The target was an XRE-family helix-turn-helix DNA-binding transcriptional regulator from Bacteroidota, or possibly one domain of it: MKINRLKAVLAEKSKTNKWLANQLGRSESTISRWCTNEIQPSMDTFVEIAQLLNIDVKELINSTKN

The starting design was a 90-residue minibinder: SFVLATLARLKNFIENADSFSSKEELKTAAEELKAEAQSIIEDLLAAGTPESLRLLKKAWTLVNKIQRKEYKAENGGEELDDEDVEDDDN

This is the structural model for those sequences.
Amino acid sequence: MKINRLKAVLAEKSKTNKWLANQLGRSESTISRWCTNEIQPSMDTFVEIAQLLNIDVKELINSTKN
Amino acid sequence: SFVLATLARLKNFIENADSFSSKEELKTAAEELKAEAQSIIEDLLAAGTPESLRLLKKAWTLVNKIQRKEYKAENGGEELDDEDVEDDDN
Repeated sequence: MKINRLKAVLAEKSKTNKWLANQLGRSESTISRWCTNEIQPSMDTFVEIAQLLNIDVKELINSTKN
Repeated sequence: SFVLATLARLKNFIENADSFSSKEELKTAAEELKAEAQSIIEDLLAAGTPESLRLLKKAWTLVNKIQRKEYKAENGGEELDDEDVEDDDN
């Protein structure tokens, strides 16, 4: 199950995993694991990502509802 | 409430995750709970109140702990070197 949309959102905003890693002070492998939904970042980190991308944090979470 | 019941089920799963007899059983149980958790996360985001956002953070932290248990089971007991660990639900 893929609960986050981080990979899609980064692509939509033309940002790389490397860029995000540098902004957050994380390794690229951590960003990659988030993007594959292998693990999830904290909600605080998602809020930071949303601020960096100038979006609402709910855009980072996949919807299960129609 | 359904939110509080879901949080309790997530917590109970985490507390008993090491007692699963196989990673397949752990994964199956985890997927059901994560689907339930995702539904309440969507509702809490939509509500947008300070209380709903507090509960959202708690639910999200519990999902993270479940996924870390799944990762450990899939990787022969190897734990993640993870810098983004939140404090638990104190």

The site centred on a hydrophobic patch formed by target Ile3, Met43, Phe46 and Ile61, against which Trp60 from the binder's third helix rested. The binder's second helix ran past both ends of the target chain, the third continued along the target's Asn37 to Ser42 loop, and an acidic tail reached toward target Arg26. All structures and outcomes here came from computational prediction, and none was tested by experiment.

The first mutant changed binder Leu45 to Glu, Leu80 to Phe and Glu86 to Leu, and was predicted to be far less sticky toward the target than the starting design, which remained the reference. It could not be placed reliably, leaving only the old contacts to reason from. Leu45 had lain against target Lys58 and Ile61, Leu80 against Ile39, and Glu86 had hydrogen-bonded to Ser42 and the Met43 backbone. A carboxylate beside target Ile61 may have been costly to desolvate.

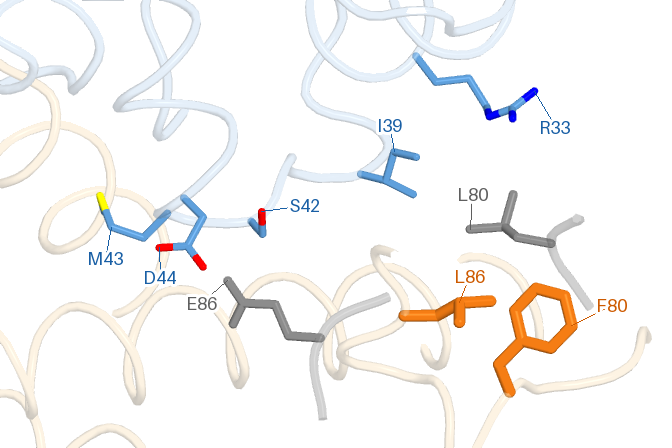
Binder Leu80 to Phe and Glu86 to Leu, laid onto the earlier pose, with old side chains gray, new ones orange, and target Arg33, Ile39, Ser42, Met43 and Asp44 blue. Dashes in these pictures mark polar contacts in a single prediction; the discussion ignores those that don't recur across predictions.

Ser39 to Gly, Lys57 to Leu and Asp84 to Asn had a strongly unfavorable effect on predicted binding, again with no trustworthy pose. The replacements removed the charges behind two salt bridges, from Lys57 to target Asp44 and from Asp84 to target Arg26. Ser39 had only grazed target Thr64, but glycine could also have loosened the binder's helix.

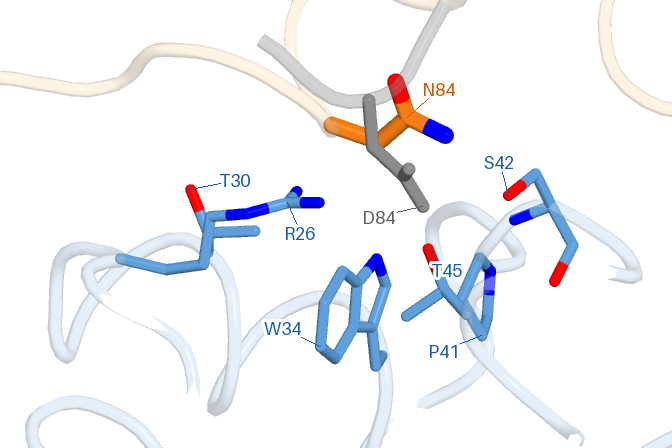
Binder Asp84 to Asn, with target Arg26, Trp34, Ser42 and Thr45.

Lys34 to Glu, Lys57 to Val and Gln67 to His hindered modelled binding. Glu34 still touched target Met1, and Val57 kept contact with target Met43 but could not pair with Asp44. His67 stayed against target Gln40 while losing glutamine's hydrogen bonds to that residue and to the Asn37 and Glu38 backbone. The stiffer ring probably followed this loop less well.

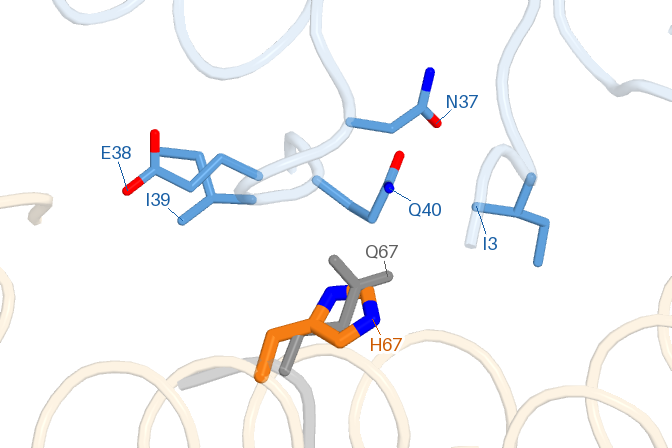
Binder Gln67 to His, with target Asn37, Glu38, Ile39 and Gln40.

Lys34 to Leu, Lys57 to Met and Asp87 to Glu rendered the binder stickier in the prediction, and this mutant became the reference. Leu34 offered target Met1 a fully nonpolar neighbour, and binder Gln38 picked up contacts with Met1 and the Lys2 backbone. Met57 merely brushed target Met43 and Asp44, so the salt bridge there appeared dispensable. Position 87 had no steady partner before or after.

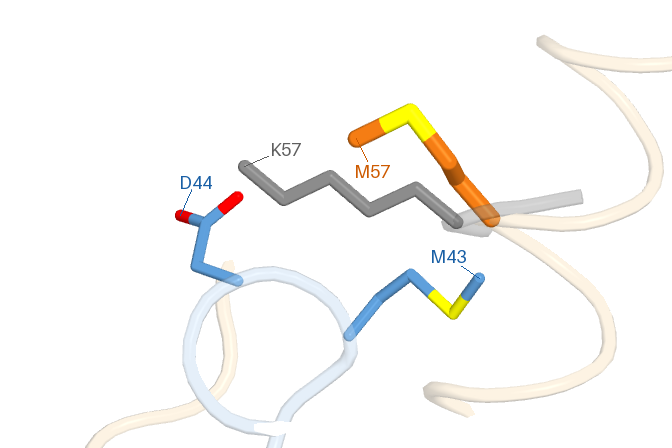
Binder Lys57 to Met, with target Met43 and Asp44.

For Tyr71 to Asp, Leu80 to Met and Asp84 to Ala, the computed effect on binding was very unfavorable, and no dependable complex emerged. Tyr71 had skimmed target Arg33 and Glu38, while Leu80 had covered Arg33 and Ile39. Alanine could reproduce neither Asp84's salt bridge to target Arg26 nor its side-chain hydrogen bonding around Ser42 and Thr45. As with asparagine earlier, the tail may have lost an anchor.

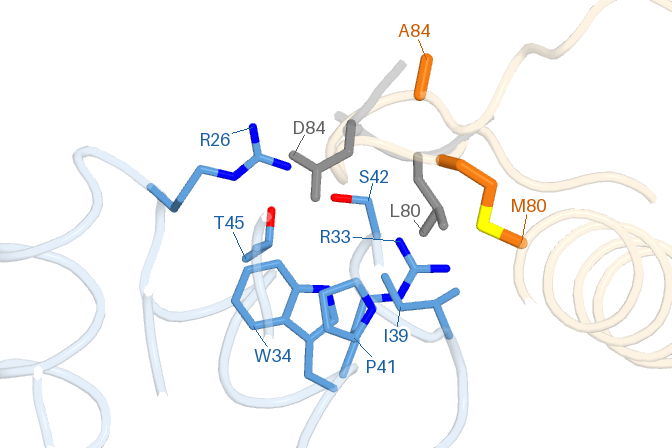
Binder Asp84 to Ala and Leu80 to Met, with target Arg26, Arg33, Ile39, Ser42 and Thr45.

Gln38 to His, Leu45 to Phe and Met57 to Lys were predicted to help binding. Leucine had reached target Lys58 and Ile61, whereas the larger Phe45 also met Met43 and Val57, plausibly covering the hydrophobic surface more fully. His38 gave up target Met1 and Lys2 but kept Ile3, Thr64 and the hydrogen bond to the Asn62 backbone, and now leaned on Asn62 too. The restored Lys57 found no stable partner. This became the reference, with Leu34 and Glu87 carried along.

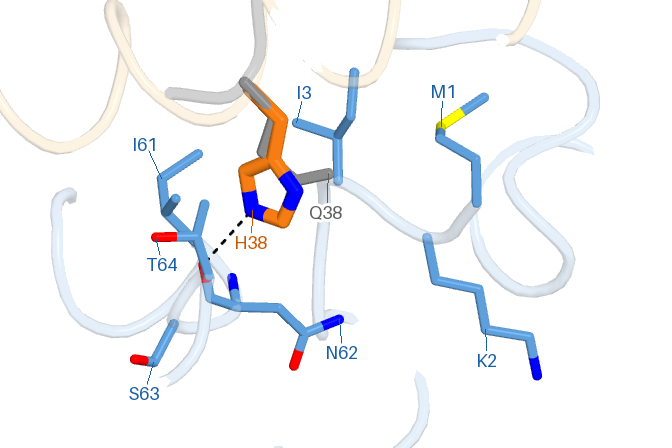
Binder Gln38 to His, with target Met1, Lys2, Ile3, Asn62 and Thr64.

Glu31 to Val, Leu56 to Asn and Glu86 to Asp left the modelled binder about as sticky as before, and the reference stood. Val31 lost a faint touch on target Met1, and Asn56 drew back from Met43. Asp86 kept the hydrogen bond to the target's Met43 backbone and added packing there, though close to the like charge of Asp44. Either these changes mattered little or they cancelled.

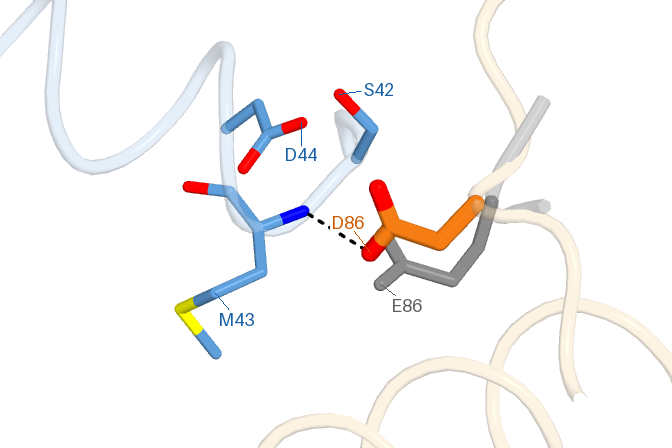
Binder Glu86 to Asp, with target Ser42, Met43 and Asp44.

Phe45 to Leu, Leu56 to Ile and Tyr71 to Asp were markedly unfavorable for predicted binding. Going back to leucine surrendered the ring's contacts with target Met43 and Val57, while Ile56 still reached Met43. Asp71 gained a salt bridge to target Arg33 but put a negative charge beside Glu38, where tyrosine had rested. Lost packing and repulsion could both have contributed.

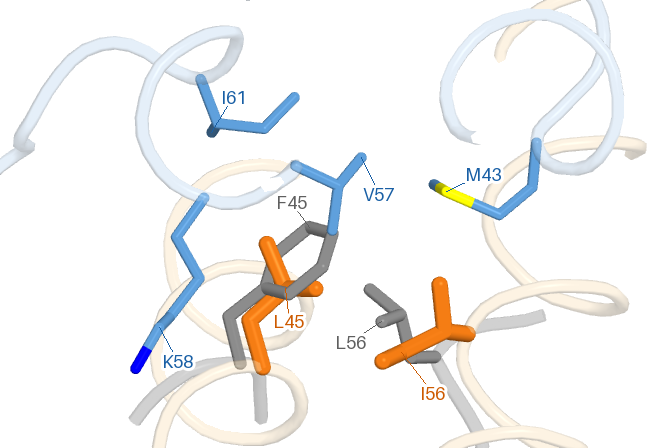
Binder Phe45 to Leu and Leu56 to Ile, with target Met43, Val57, Lys58 and Ile61.

His38 to Lys, Gly48 to Asp and Tyr71 to His greatly hindered computed binding. Lys38 hydrogen-bonded to the target's Lys2 backbone and abandoned Ile3, Asn62 and Thr64, a plausible part of the cost. His71 exchanged packing on target Glu38 for a hydrogen bond. Position 48 stayed clear of the target, so the contacts said nothing about its role.

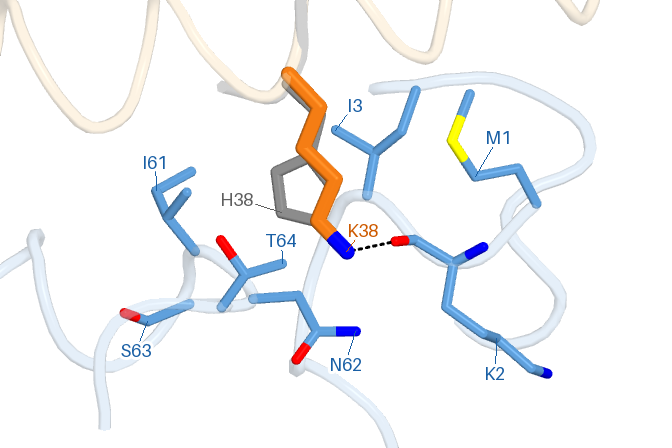
Binder His38 to Lys, with target Lys2, Ile3, Asn62 and Thr64.

With Val63 to Leu, Gln67 to Leu and Tyr71 to Phe, the binder was expected to be less sticky. Packing held up: Leu63 touched target Gln40 as well as Ile3, and Phe71 remained on Glu38. Leu67, however, lay against target Ile39 and Gln40 without any of glutamine's hydrogen bonds. Like the earlier histidine, it suggested that simply touching this loop was a poor substitute for satisfying its polar groups.

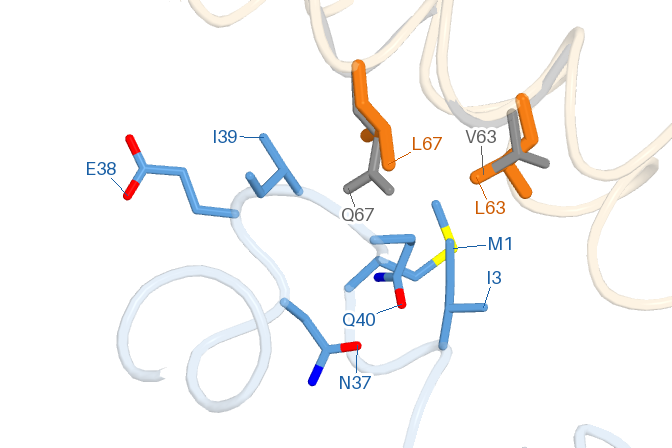
Binder Gln67 to Leu and Val63 to Leu, with target Ile3, Asn37, Glu38, Ile39 and Gln40.

The predicted effect of Phe45 to Tyr, Gln67 to Trp and Glu86 to Met on binding was severely unfavorable, and the pose was too uncertain to interpret. Tyrosine may have pushed a hydroxyl into the nonpolar surface around target Val57 and Ile61. Tryptophan was a bulky stand-in for glutamine along the target loop, and methionine lacked the carboxylate that had reached the target's Met43 backbone.

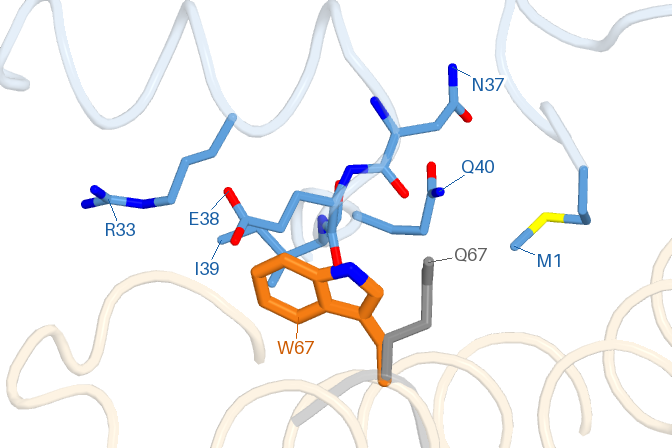
Binder Gln67 to Trp, laid onto the earlier pose, with target Asn37, Glu38, Ile39 and Gln40.

His38 to Asn, Ser39 to Glu and Leu56 to Val hindered binding badly in the model. Asn38 preserved the hydrogen bond to the target's Asn62 backbone, but its packing shifted from Asn62 to Met1. Glu39, like serine, only grazed target Thr64, and Val56 scarcely reached Met43. These modest changes did not fully explain so large a drop.

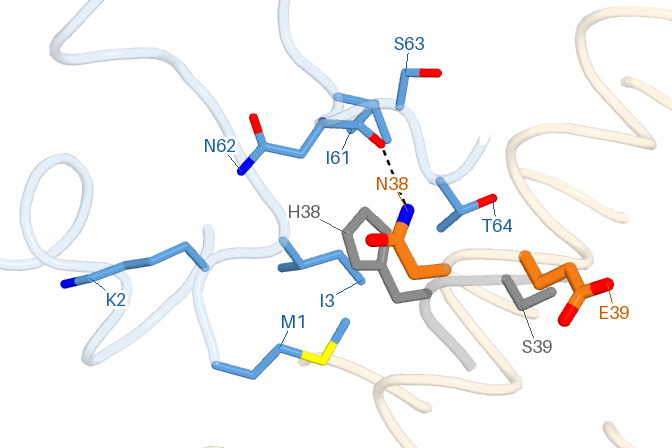
Binder His38 to Asn and Ser39 to Glu, with target Met1, Ile3, Asn62 and Thr64.

Leu34 to Met, His38 to Leu and Val63 to Ser gave a mutant computed to be much less sticky. Met34 let go of target Met1, and binder Ser63 no longer covered Ile3. Leu38 contacted both of those target residues but lost Asn62, including the hydrogen bond, and Thr64. The interface seemed to have thinned around both ends of the target chain.

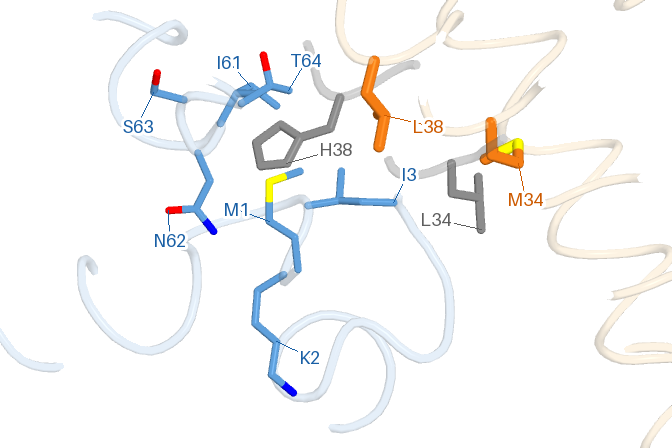
Binder His38 to Leu and Leu34 to Met, with target Met1, Ile3, Asn62 and Thr64.

His38 to Phe, Lys57 to Val and Glu86 to Phe were highly unfavorable for modelled binding. Phe38 settled on target Met1 and Ile3, away from Asn62 and Thr64. Phe86 stayed against target Ser42 without the bond to the Met43 backbone, and binder position 57 remained unengaged. Each new ring thus cost a hydrogen bond to the target's main chain, a likely part of the penalty.

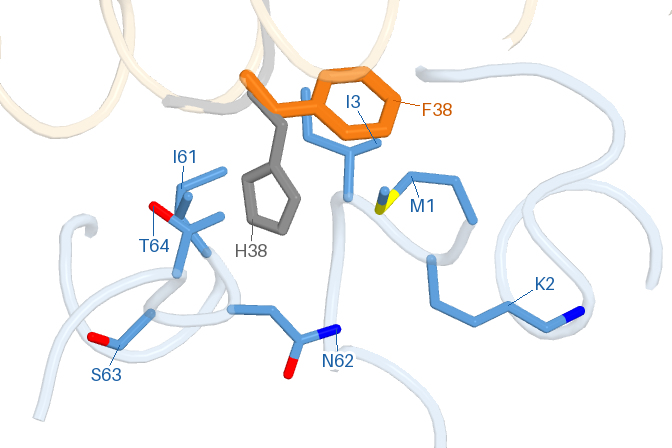
Binder His38 to Phe, with target Met1, Ile3, Asn62 and Thr64.

Trp60 to Tyr, Leu80 to Ala and Asp89 to Asn sharply hindered computed binding. Tyr60 still sat against target Gln40, Met43, Phe46 and Ile61, but lost Ile3, Ser42 and the indole's hydrogen bond to the Pro41 backbone. The short Ala80 hardly reached target Arg33 and Ile39, and position 89 had no regular partner in either form. The smaller side chains probably left both the central patch and the surface under the tail less well covered.

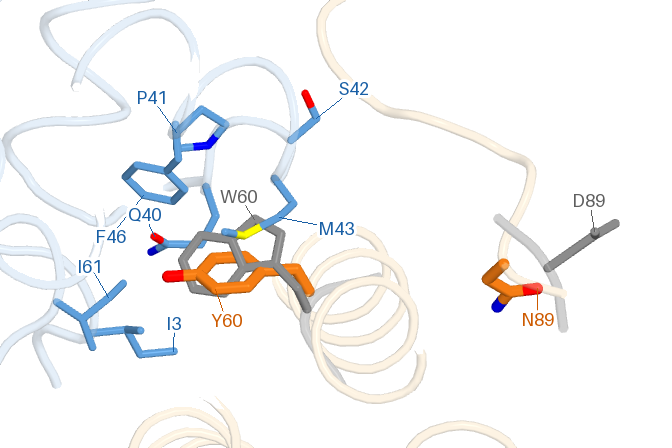
Binder Trp60 to Tyr and Asp89 to Asn, with target Ile3, Gln40, Pro41, Met43, Phe46 and Ile61.

Ala35 to Lys, Glu83 to Asp and Glu86 to Arg made the binder stickier in the prediction, and all three passed into the reference. Glu83 had made no lasting contact, but the shorter Asp83 lay against target Arg26 and hydrogen-bonded with Arg26, Ser27 and Thr30. Arg86 left target Ser42 and Met43 for a hydrogen bond to the Gln40 backbone, and Lys35 just brushed Met1. Binder Arg68 also gained target Ile39, while binder Asp84 lost some contact with Pro41 and Ser42. The tail's new foothold was an attractive explanation, though no mutant tested it alone.

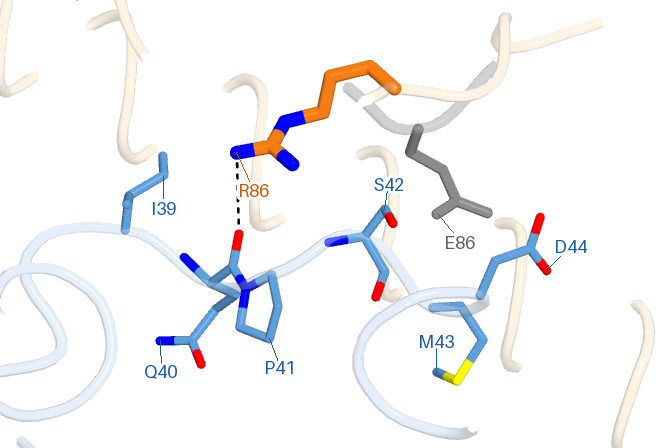
Binder Glu86 to Arg, with target Gln40, Ser42, Met43 and Asp44.

His38 to Phe, Arg68 to Gln and Arg86 to Leu had a very unfavorable effect on modelled binding. This time Phe38 packed broadly, against target Ile3 and the stretch from Ile61 to Thr64, but it could not supply histidine's hydrogen bond. Gln68 lost target Ile39, and Leu86 traded the bond to the target's Gln40 backbone for packing on Ser42. Binder Asp84 also lost its salt bridge to target Arg26. The extra packing apparently did not repay these losses.

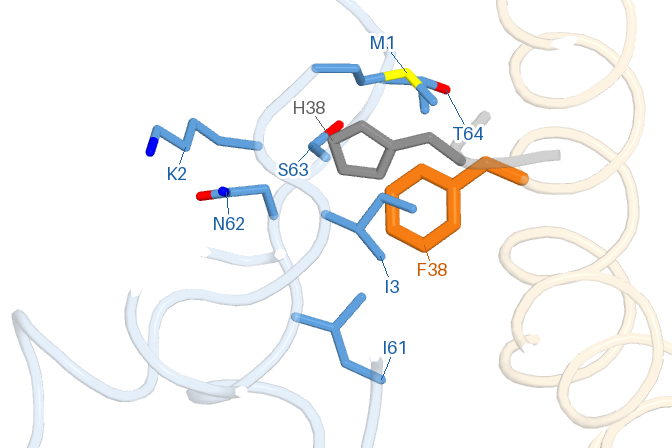
Binder His38 to Phe, with target Ile3, Ile61, Asn62, Ser63 and Thr64.

The best design overall was therefore the last reference, carrying Lys34 to Leu, Ala35 to Lys, Gln38 to His, Leu45 to Phe, Glu83 to Asp, Glu86 to Arg and Asp87 to Glu. It was predicted to bind far better than the starting design, with a confidently modelled interface, and its sequence was: SFVLATLARLKNFIENADSFSSKEELKTAAEELLKEAHSIIEDLFAAGTPESLRLLKKAWTLVNKIQRKEYKAENGGEELDDDDVREDDN

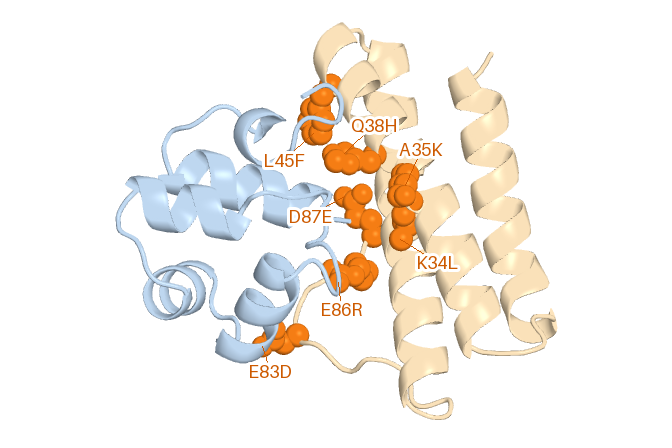
The whole final complex, with the target pale blue, the binder pale orange, and the side chains that differ from the start as orange spheres.

Replacements always came in threes, so the lesson for any one position remained an inference. The predictions favored large nonpolar side chains on the target's hydrophobic patch: binder Trp60 at its centre, hydrogen-bonded to the target's Pro41 backbone, and binder Phe45 across target Met43, Val57 and Ile61, with binder Leu34, Leu56 and Val63 around the edge. Beside that core they favored polar side chains that met the target's main chain, notably binder His38, which both packed against and hydrogen-bonded to target Asn62, and binder Gln67 along the target loop from Asn37 to Gln40. Binder Glu42 and Asp43 paired with target Lys65 but were never varied. In the tail, the preference was for Leu80 over target Arg33 and Ile39, aspartates at 83 and 84 near target Arg26, and a hydrogen-bonding side chain at 86. The disfavored mutants shrank Trp60, put a charge or hydroxyl at binder position 45, replaced His38 or Gln67, neutralized Asp84, or made position 86 hydrophobic.